# Changes to a minibinder against a PTS subunit IIA

The target was the PTS lactose/cellobiose transporter subunit IIA from Holdemania filiformis.

Target sequence: MNEFESFIINVIAYSGESKKFSVQALAAAKRGEFAEAENWLKKSHDSLKTANTNSFELMQKEVGSESFKVSLLMVHALDHLSSAEEKMESTEELIELLKIIDQKWKGEKNNA

Starting binder: MSVEEAAEELFEKFLEEVRKGNVDIDELVEEIVERAKNSKKFAKEMLRLLFKKMSDDKGSREEYKFVLKAARALLYLLRN

This is the structural model for those sequences.
């Protein structure tokens, strides 16, 4: 496996890691643990940052070569990256909604 | 102006529009794809710039969404 293919596989791995952390973030938010949820979201974001930083510096150089061809592995990697980004965004939106619900519940208790 | 220079100029223009907000990212991606259909050289240079921006990871969330969506669209265009 050449160096190019190995870091495309790393993009897929870090994307999967990001999705896992997004799942953990939502689970924490459902328990009302919003500080913990934000820590998981930070880890999710850092995983995507690692995937991007380590992988796409070499990929942009490879695109510039005369021999560059789009591979199915490359397309698959960006599909995984897109899926992970979409999951992280959806999770953030759900957590914001959960925060709003939590504040309304606490506000109702305080008014009682 | 060279194809490479045209790609870079459009890339910087669109990044600035995304940074300012109030822009439809899908319309920007569509324009990139349309130009790429007419020039493989443009498509490859734009993809290079998009990948370079992805490795940078200093931009806003909206910039990242634009860059990723554009890069993916260009890969699908070029995959033959």
């Amino acid at each position: 496996m050449n160096e190019f293919e190995s870091f495309i596989i790393n993009v897929i791995a870090y994307s999967g890691e990001s999705k896992k952390f997004s799942v953990q973030a939502l689970a924490a938010a459902k328990r009302g643990e919003f500080a913990e949820a934000e820590n998981w979201l930070k880890k999710s974001h850092d995983s995507l940052k690692t995937a991007n930083t380590n992988s796409f510096e070499l990929m942009q150089k490879e695109v510039g070569s005369e021999s560059f061809k789009v591979s199915l592995l490359m397309v698959h990697a960006l599909d995984h990256l897109s899926s992970a980004e979409e999951k992280m965004e959806s999770t953030e939106e759900l957590i914001e909604l959960l925060k709003i619900i939590d504040q309304k519940w606490k506000g109702e208790k305080n008014n009682a | 102006m060279s194809v490479e220079e045209a790609a870079e100029e459009l890339f910087e223009k669109f990044l600035e529009e995304v940074r300012k907000g109030n822009v439809d990212i899908d319309e920007l991606v569509e324009e990139i794809v349309e130009r790429a259909k007419n020039s493989k050289k443009f498509a490859k240079e734009m993809l290079r710039l998009l990948f370079k921006k992805m490795s940078d990871d200093k931009g806003s969330r909206e910039e990242y969404k634009f860059v990723l969506k554009a890069a993916r669209a260009l890969l699908y265009l070029l995959r033959n």

All structures and outcomes here were computed, not measured, with effects on binding inferred from how the predicted complexes and their interfaces were rated.

Candidate 1. D57E/R61E/L78Q ranked far lower than the starting binder, which remained the parent, the design on which further changes were made. No reliable complex was predicted. In the parent, R61 on the fourth helix formed a salt bridge with target E92, binder L78 rested on target V70, and the loop residue D57 only grazed target K49 and T53. Placing an acid opposite E92 and making a hydrophobic contact polar were both plausible costs, but they could not be separated.

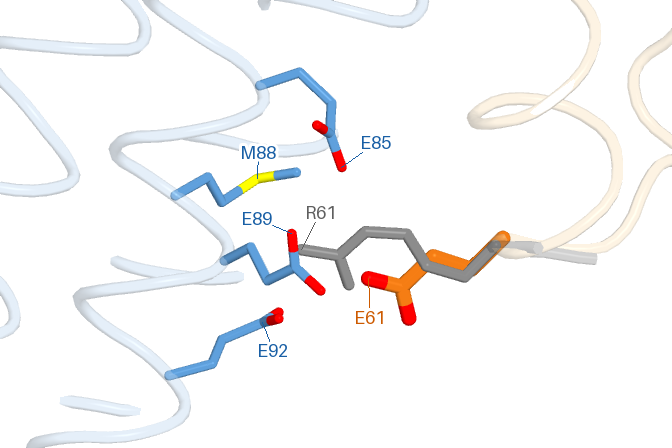
R61E, overlaid on the parent's pose near target E85, M88, E89 and E92, with the old side chain in gray, the new one in orange and target residues in blue. Each close-up shows one of several predicted models, with close polar atoms joined by dashes; some don't hold up in repeat predictions, and the text doesn't count them.

Candidate 2. S55E/D57E/L75F also ranked far lower, and its placement on the target was uncertain. Binder S55, on the third helix, had lain against target F56 and E57, so a glutamate there may have met both crowding and like charge. Binder L75, on the fourth helix, had sat among target V70, M74, V75 and L78, where a rigid ring might not fit. Neither idea was tested alone.

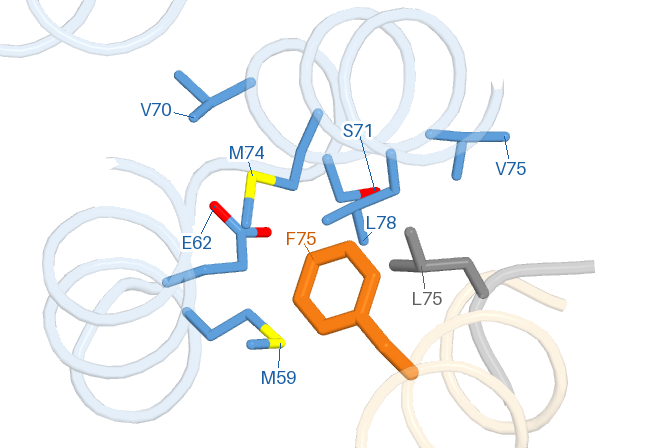
L75F among target M59, E62, V70, S71, M74, V75 and L78.

Candidate 3. With L47F/R61S/L75E, the design ranked far below the parent and had no dependable binding pose. The changes enlarged binder L47, which had packed against target V63 and F68, removed the charge that paired with target E92, and put a carboxylate into the hydrophobic patch around target V75. Any of these could have contributed.

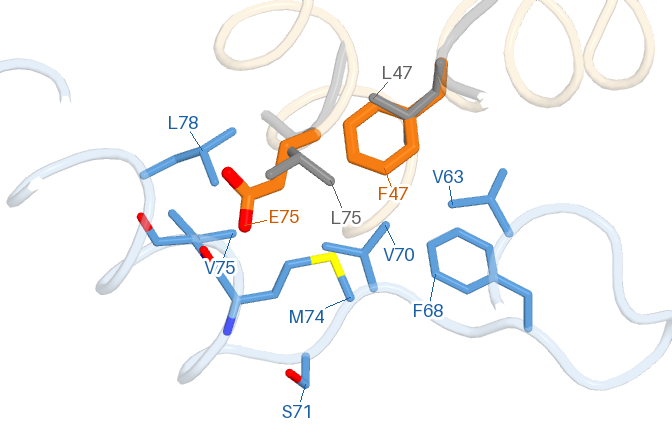
L75E and L47F, overlaid on the parent's pose beside target V63, F68, V70, S71, M74, V75 and L78.

Candidate 4. R61F/Y64Q/L75F ranked far lower, again without a trustworthy model of the complex. Binder Y64, on the fourth helix, had hydrogen-bonded to target N52 while packing against it and target E85. Glutamine could still form hydrogen bonds but lacked the ring's broad surface. Its effect was confounded with the loss of the binder's R61 charge and the extra bulk at position 75.

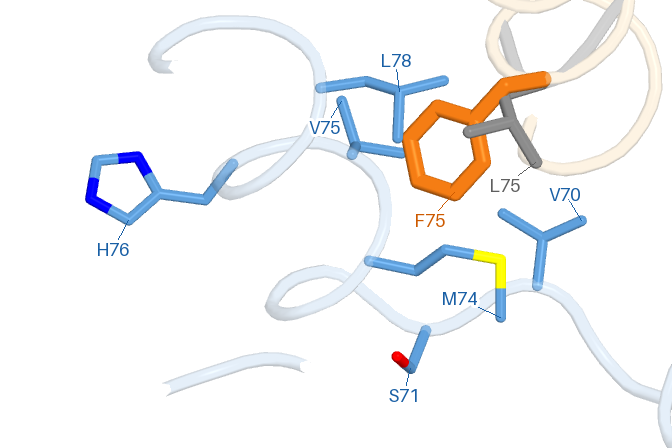
L75F, overlaid on the parent's pose next to target V70, S71, M74, V75, H76 and L78.

Candidate 5. The pair K44R/R61E ranked far lower and could not be placed confidently on the target. Binder K44, on the third helix, had hydrogen-bonded to the backbone of target S65 and leaned on target F68. Arginine kept that positive charge, whereas R61E reversed a charge facing target E92. The reversal was the likelier cause, though it was not isolated.

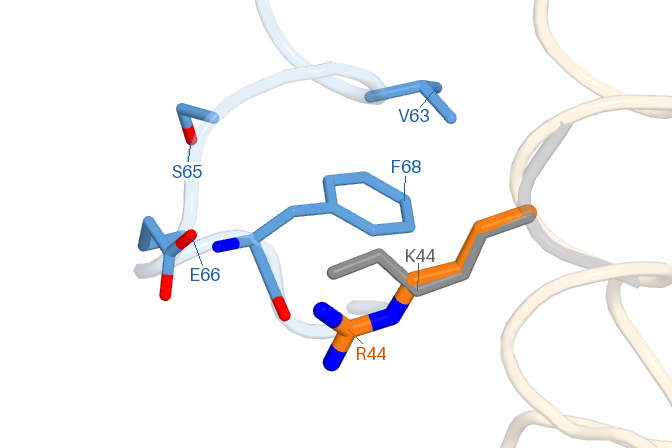
K44R, overlaid on the parent's pose near target V63, S65, E66 and F68.

Candidate 6. M54A alone ranked far lower, leaving no well-defined pose. Binder M54, on the third helix, had packed against target F56. Methionine's long, flexible side chain suits the surface of an aromatic ring, and alanine probably could not reach it. A modest-looking contact thus appeared important, although methionine may also have supported the binder's own fold.

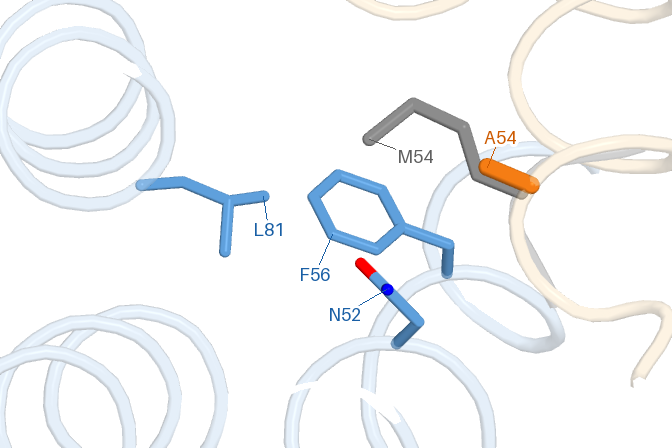
M54A, overlaid on the parent's pose beside target N52, F56 and L81.

Candidate 7. S55A/R79L ranked higher and became the parent. Binder A55 kept the serine's contacts with target F56 and E57, while L79, at the end of the fourth helix, extended the arginine's packing on target V70 to S71 and L72. Binder L68 also gained contact with target L78, and binder K44 lost contact with target F68. Leucine plausibly suited this largely nonpolar site better than a charged residue, and alanine favors helices, but the credit could not be divided.

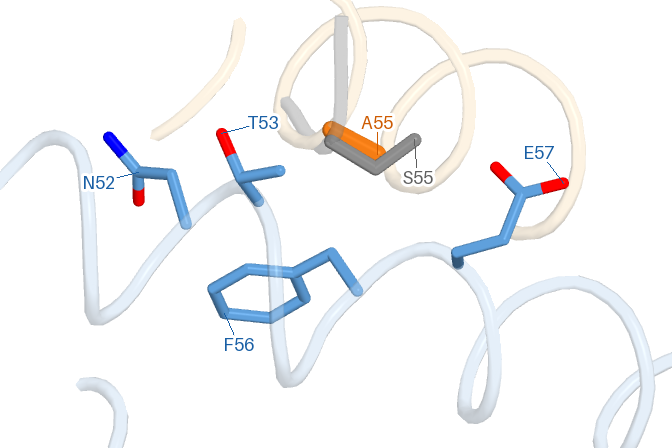
S55A next to target N52, T53, F56 and E57.

Candidate 8. F51Y ranked far lower than the new parent. Binder F51, on the third helix, had nestled among target F56, M59, Q60, V63 and M74. Tyrosine kept F56 and M59 but traded the others for target S55 and L78. Binder L47 and R48 both lost target V63, and binder K52 moved from target Q60 to F56. The added hydroxyl apparently did not fit this mostly hydrophobic site, shifting the helix's contacts.

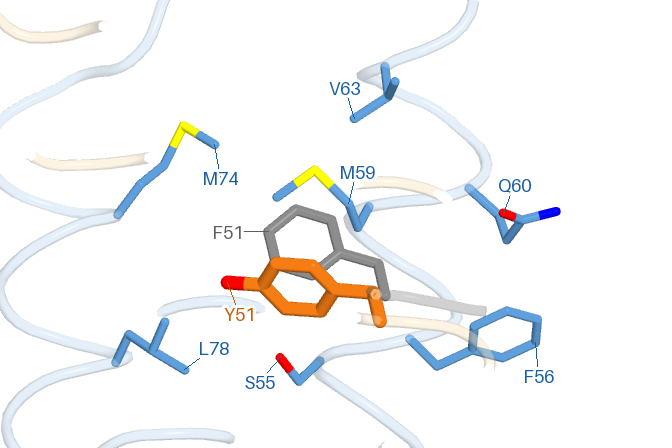
F51Y among target S55, F56, M59, Q60, V63, M74 and L78.

Candidate 9. The single change R72E ranked far lower, with no credible complex. Binder R72, on the fourth helix, had formed a salt bridge with target D79, hydrogen-bonded to target S82 and packed against target L78. Glutamate was shorter and would have faced D79 with the same charge, so repulsion and lost contacts offered a likely explanation.

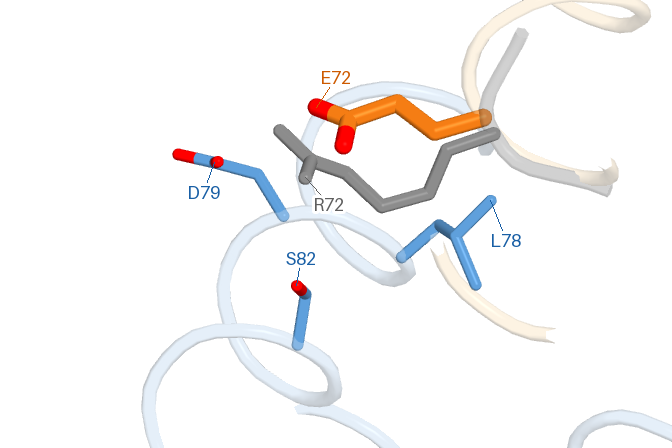
R72E beside target L78, D79 and S82.

Candidate 10. Y76R ranked above the parent and was carried forward. The tyrosine, one helical turn from binder R72, had packed on target V75 and hydrogen-bonded to target D79. Arginine kept the V75 contact and formed a salt bridge with D79, while binder D57 gained a hydrogen bond to target N52. The improvement probably came from a side chain that could both lie along a nonpolar residue and complement the neighboring acid.

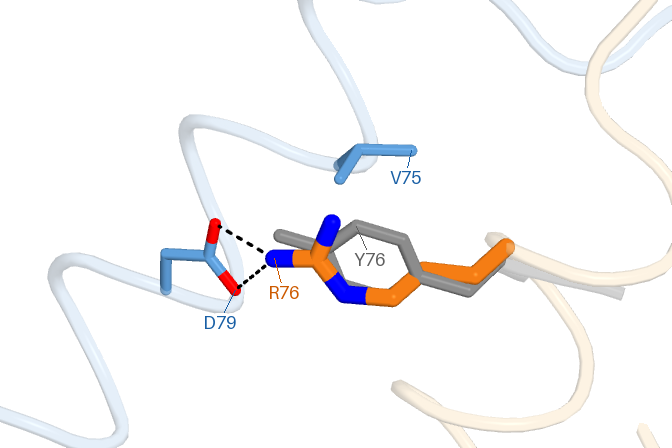
Y76R next to target V75 and D79.

Candidate 11. V67A/L75A/L78M ranked higher, and this design became the parent. All three changes lay on the fourth helix. Binder position 67 had no consistent target contact before or after, and M78 packed on target V70 as leucine had. Binder A75 only brushed target V70, V75 and L78, giving up the leucine's close packing.

Elsewhere, binder R48 gained a hydrogen bond to target Q60 and binder K65 packed on target E85. An unfavorable approach between binder E62 and target E89 disappeared, as did the contacts of binder D57 with target N52 and binder R61 with target E89. Smaller side chains may have let the helices settle differently, but the contacts did not clearly explain the gain or assign it to one change.

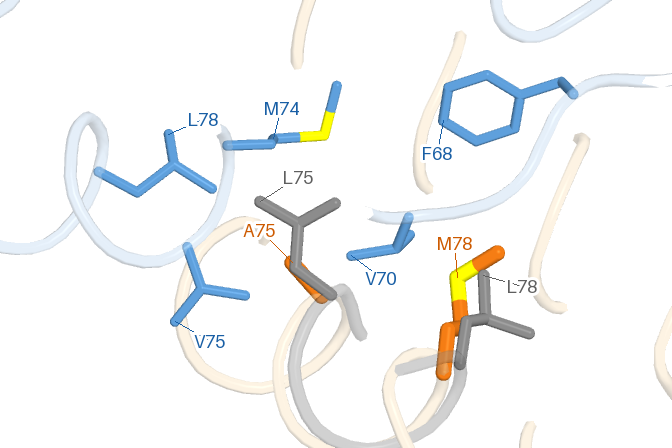
L75A and L78M near target F68, V70, M74, V75 and L78.

Candidate 12. F51W/A55L ranked lower, so the parent was kept. Binder W51 retained target M59, M74 and L78 and reached F7 and I8, but lost F56, Q60 and V63. Binder L55 kept target F56 and exchanged E57 for N52. Binder M54 moved from target F56 to L78, and binder Y64 lost its hydrogen bond and packing with target N52. The added bulk seemed to rearrange the interface at the expense of established contacts.

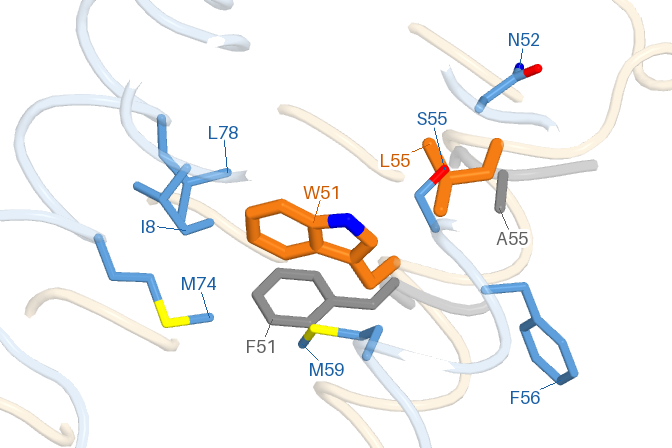
F51W and A55L among target I8, N52, S55, F56, M59, M74 and L78.

Candidate 13. K44I/L47I/M54K ranked far lower. Binder I44 packed on target V63 and S67 but lacked the lysine's hydrogen bond to the S65 backbone. Binder I47 contacted target M59 instead of V63 and F68, and binder K54 replaced packing on target F56 with hydrogen bonds to target N52 and S55. Binder R48 also lost its hold on target Q60 and V63. The result agreed with M54A in suggesting a need for methionine's packing, although the other changes may have mattered too.

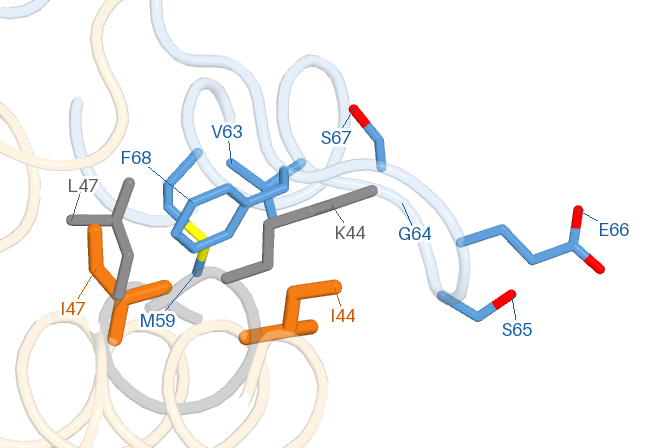
K44I and L47I near target M59, V63, G64, S65, E66, S67 and F68.

Candidate 14. D57K ranked about level with the parent and was not kept. The aspartate had barely reached target K49 and T53 from its loop. Lysine packed on T53 and made a backbone hydrogen bond with K49, while binder R72 lost its hydrogen bond to target S82. Tolerance of a charge reversal suggested that this peripheral position had little influence.

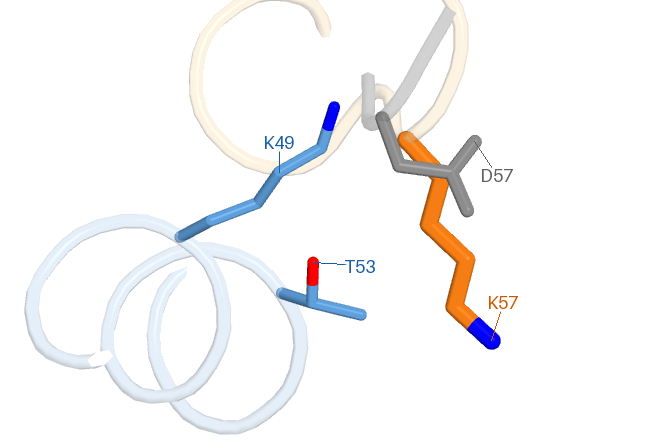
D57K beside target K49 and T53.

Candidate 15. A71P ranked far below the parent. Both residues made only glancing contact with target L78, and the loss of binder K65 packing on target E85 hardly explained so large a drop. Proline lacks the backbone amide hydrogen needed within a helix, so it probably strained the binder's fourth helix right beside R72.

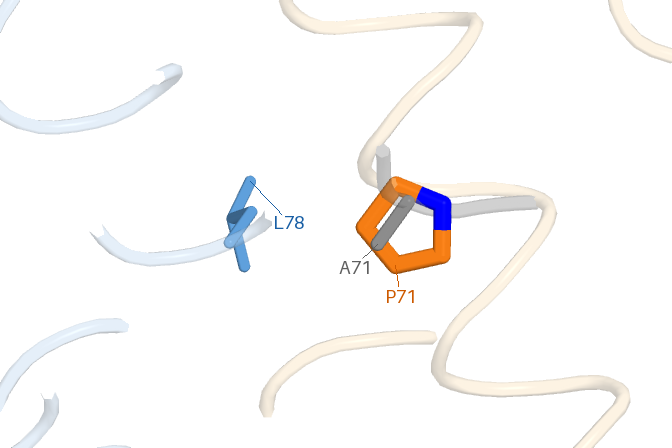
A71P next to target L78.

Candidate 16. On its own, A75E ranked far lower and yielded no reliable pose. Binder A75 had made only light contact with target V70, V75 and L78, yet it faced a hydrophobic surface. A glutamate there would likely have been shielded from water without a compensating charge. This result supported the suspicion about L75E in candidate 3.

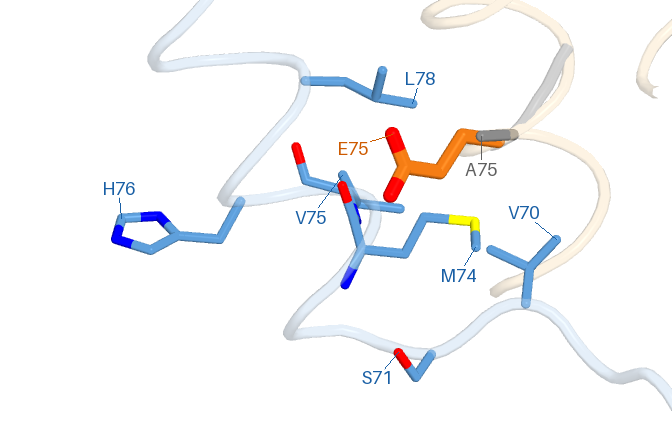
A75E, overlaid on the parent's pose near target V70, S71, M74, V75, H76 and L78.

Candidate 17. L47Q/F51L ranked far lower. Of the phenylalanine's broad set of contacts, binder L51 retained only target M59, and binder Q47 left target V63 and F68 for M74. Binder R48 lost its hydrogen bond to target Q60, binder K52 moved from Q60 to target F56, and binder M54 lost F56. Together, a smaller residue at 51 and a polar one at 47 probably undermined the third helix's hydrophobic face.

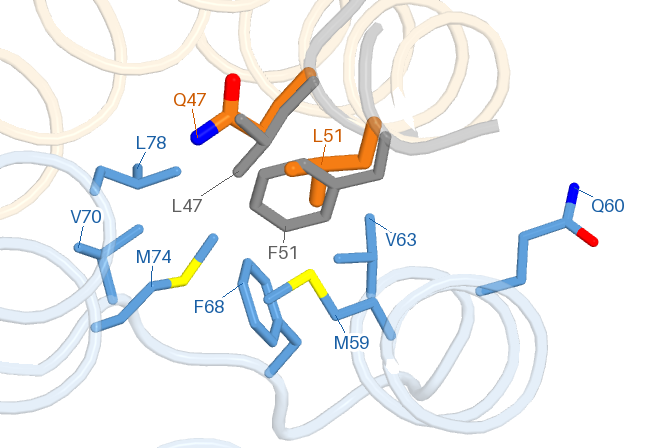
F51L and L47Q among target M59, Q60, V63, F68, V70, M74 and L78.

Candidate 18. A55Q ranked lower than the parent. Binder Q55 still packed on target F56 and added a hydrogen bond to its backbone, but no longer touched target E57. Binder R48 lost its hydrogen bond to target Q60, while binder K44 regained target F68. Along with the glutamate and leucine candidates, this suggested that position 55 had little room for a longer side chain.

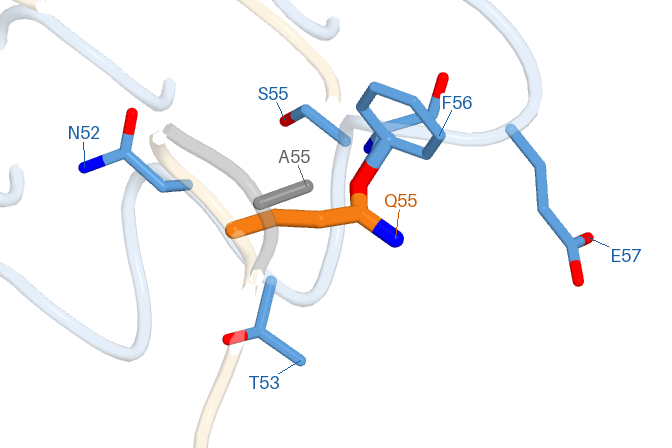
A55Q beside target N52, T53, S55, F56 and E57.

The best design was candidate 11, which carried S55A/V67A/L75A/Y76R/L78M/R79L. It ranked far higher than the starting binder, and its interface was predicted with confidence.

Final binder: MSVEEAAEELFEKFLEEVRKGNVDIDELVEEIVERAKNSKKFAKEMLRLLFKKMADDKGSREEYKFALKAARALARLMLN

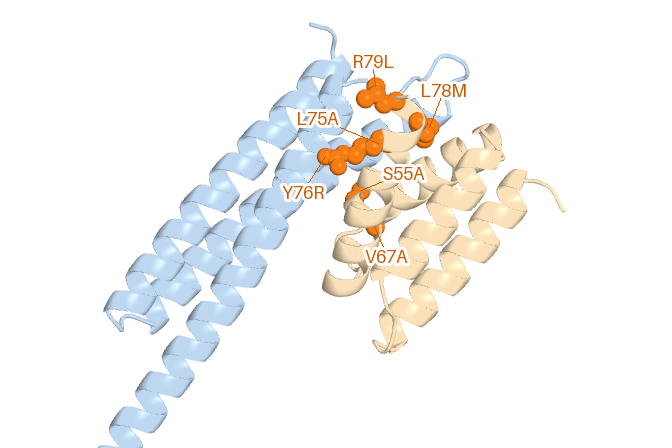
The whole final complex, with the target in pale blue, the binder in pale orange and the side chains that differ from the start as orange spheres.

The predictions favored a hydrophobic center built from the binder's third helix: phenylalanine at 51 against target F56, M59, V63, M74 and L78, methionine at 54 on target F56, and a small residue at 55. Binder L47 covered target V63 and F68, with K44 and R48 hydrogen-bonding to the target's S65 backbone and Q60, though none of these was changed alone.

On the fourth helix, the predictions favored positive charge opposite the target's acids, most clearly arginines at 72 and 76 against target D79. Binder R61 paired with target E85 and E92, K65 with target E89, and Y64 with target N52, but their individual importance was not established. The best design also had binder L68 on target L81 and S82, and nonpolar A75, M78 and L79 facing the patch around target V70.

The predictions argued against glutamate at binder positions 72 and 75, tyrosine at 51, alanine at 54, glutamine at 55 and proline within the fourth helix. Replacing binder R61, putting tryptophan or leucine at 51, or putting phenylalanine at 75 also fared poorly, though these were seen only in combination with other changes.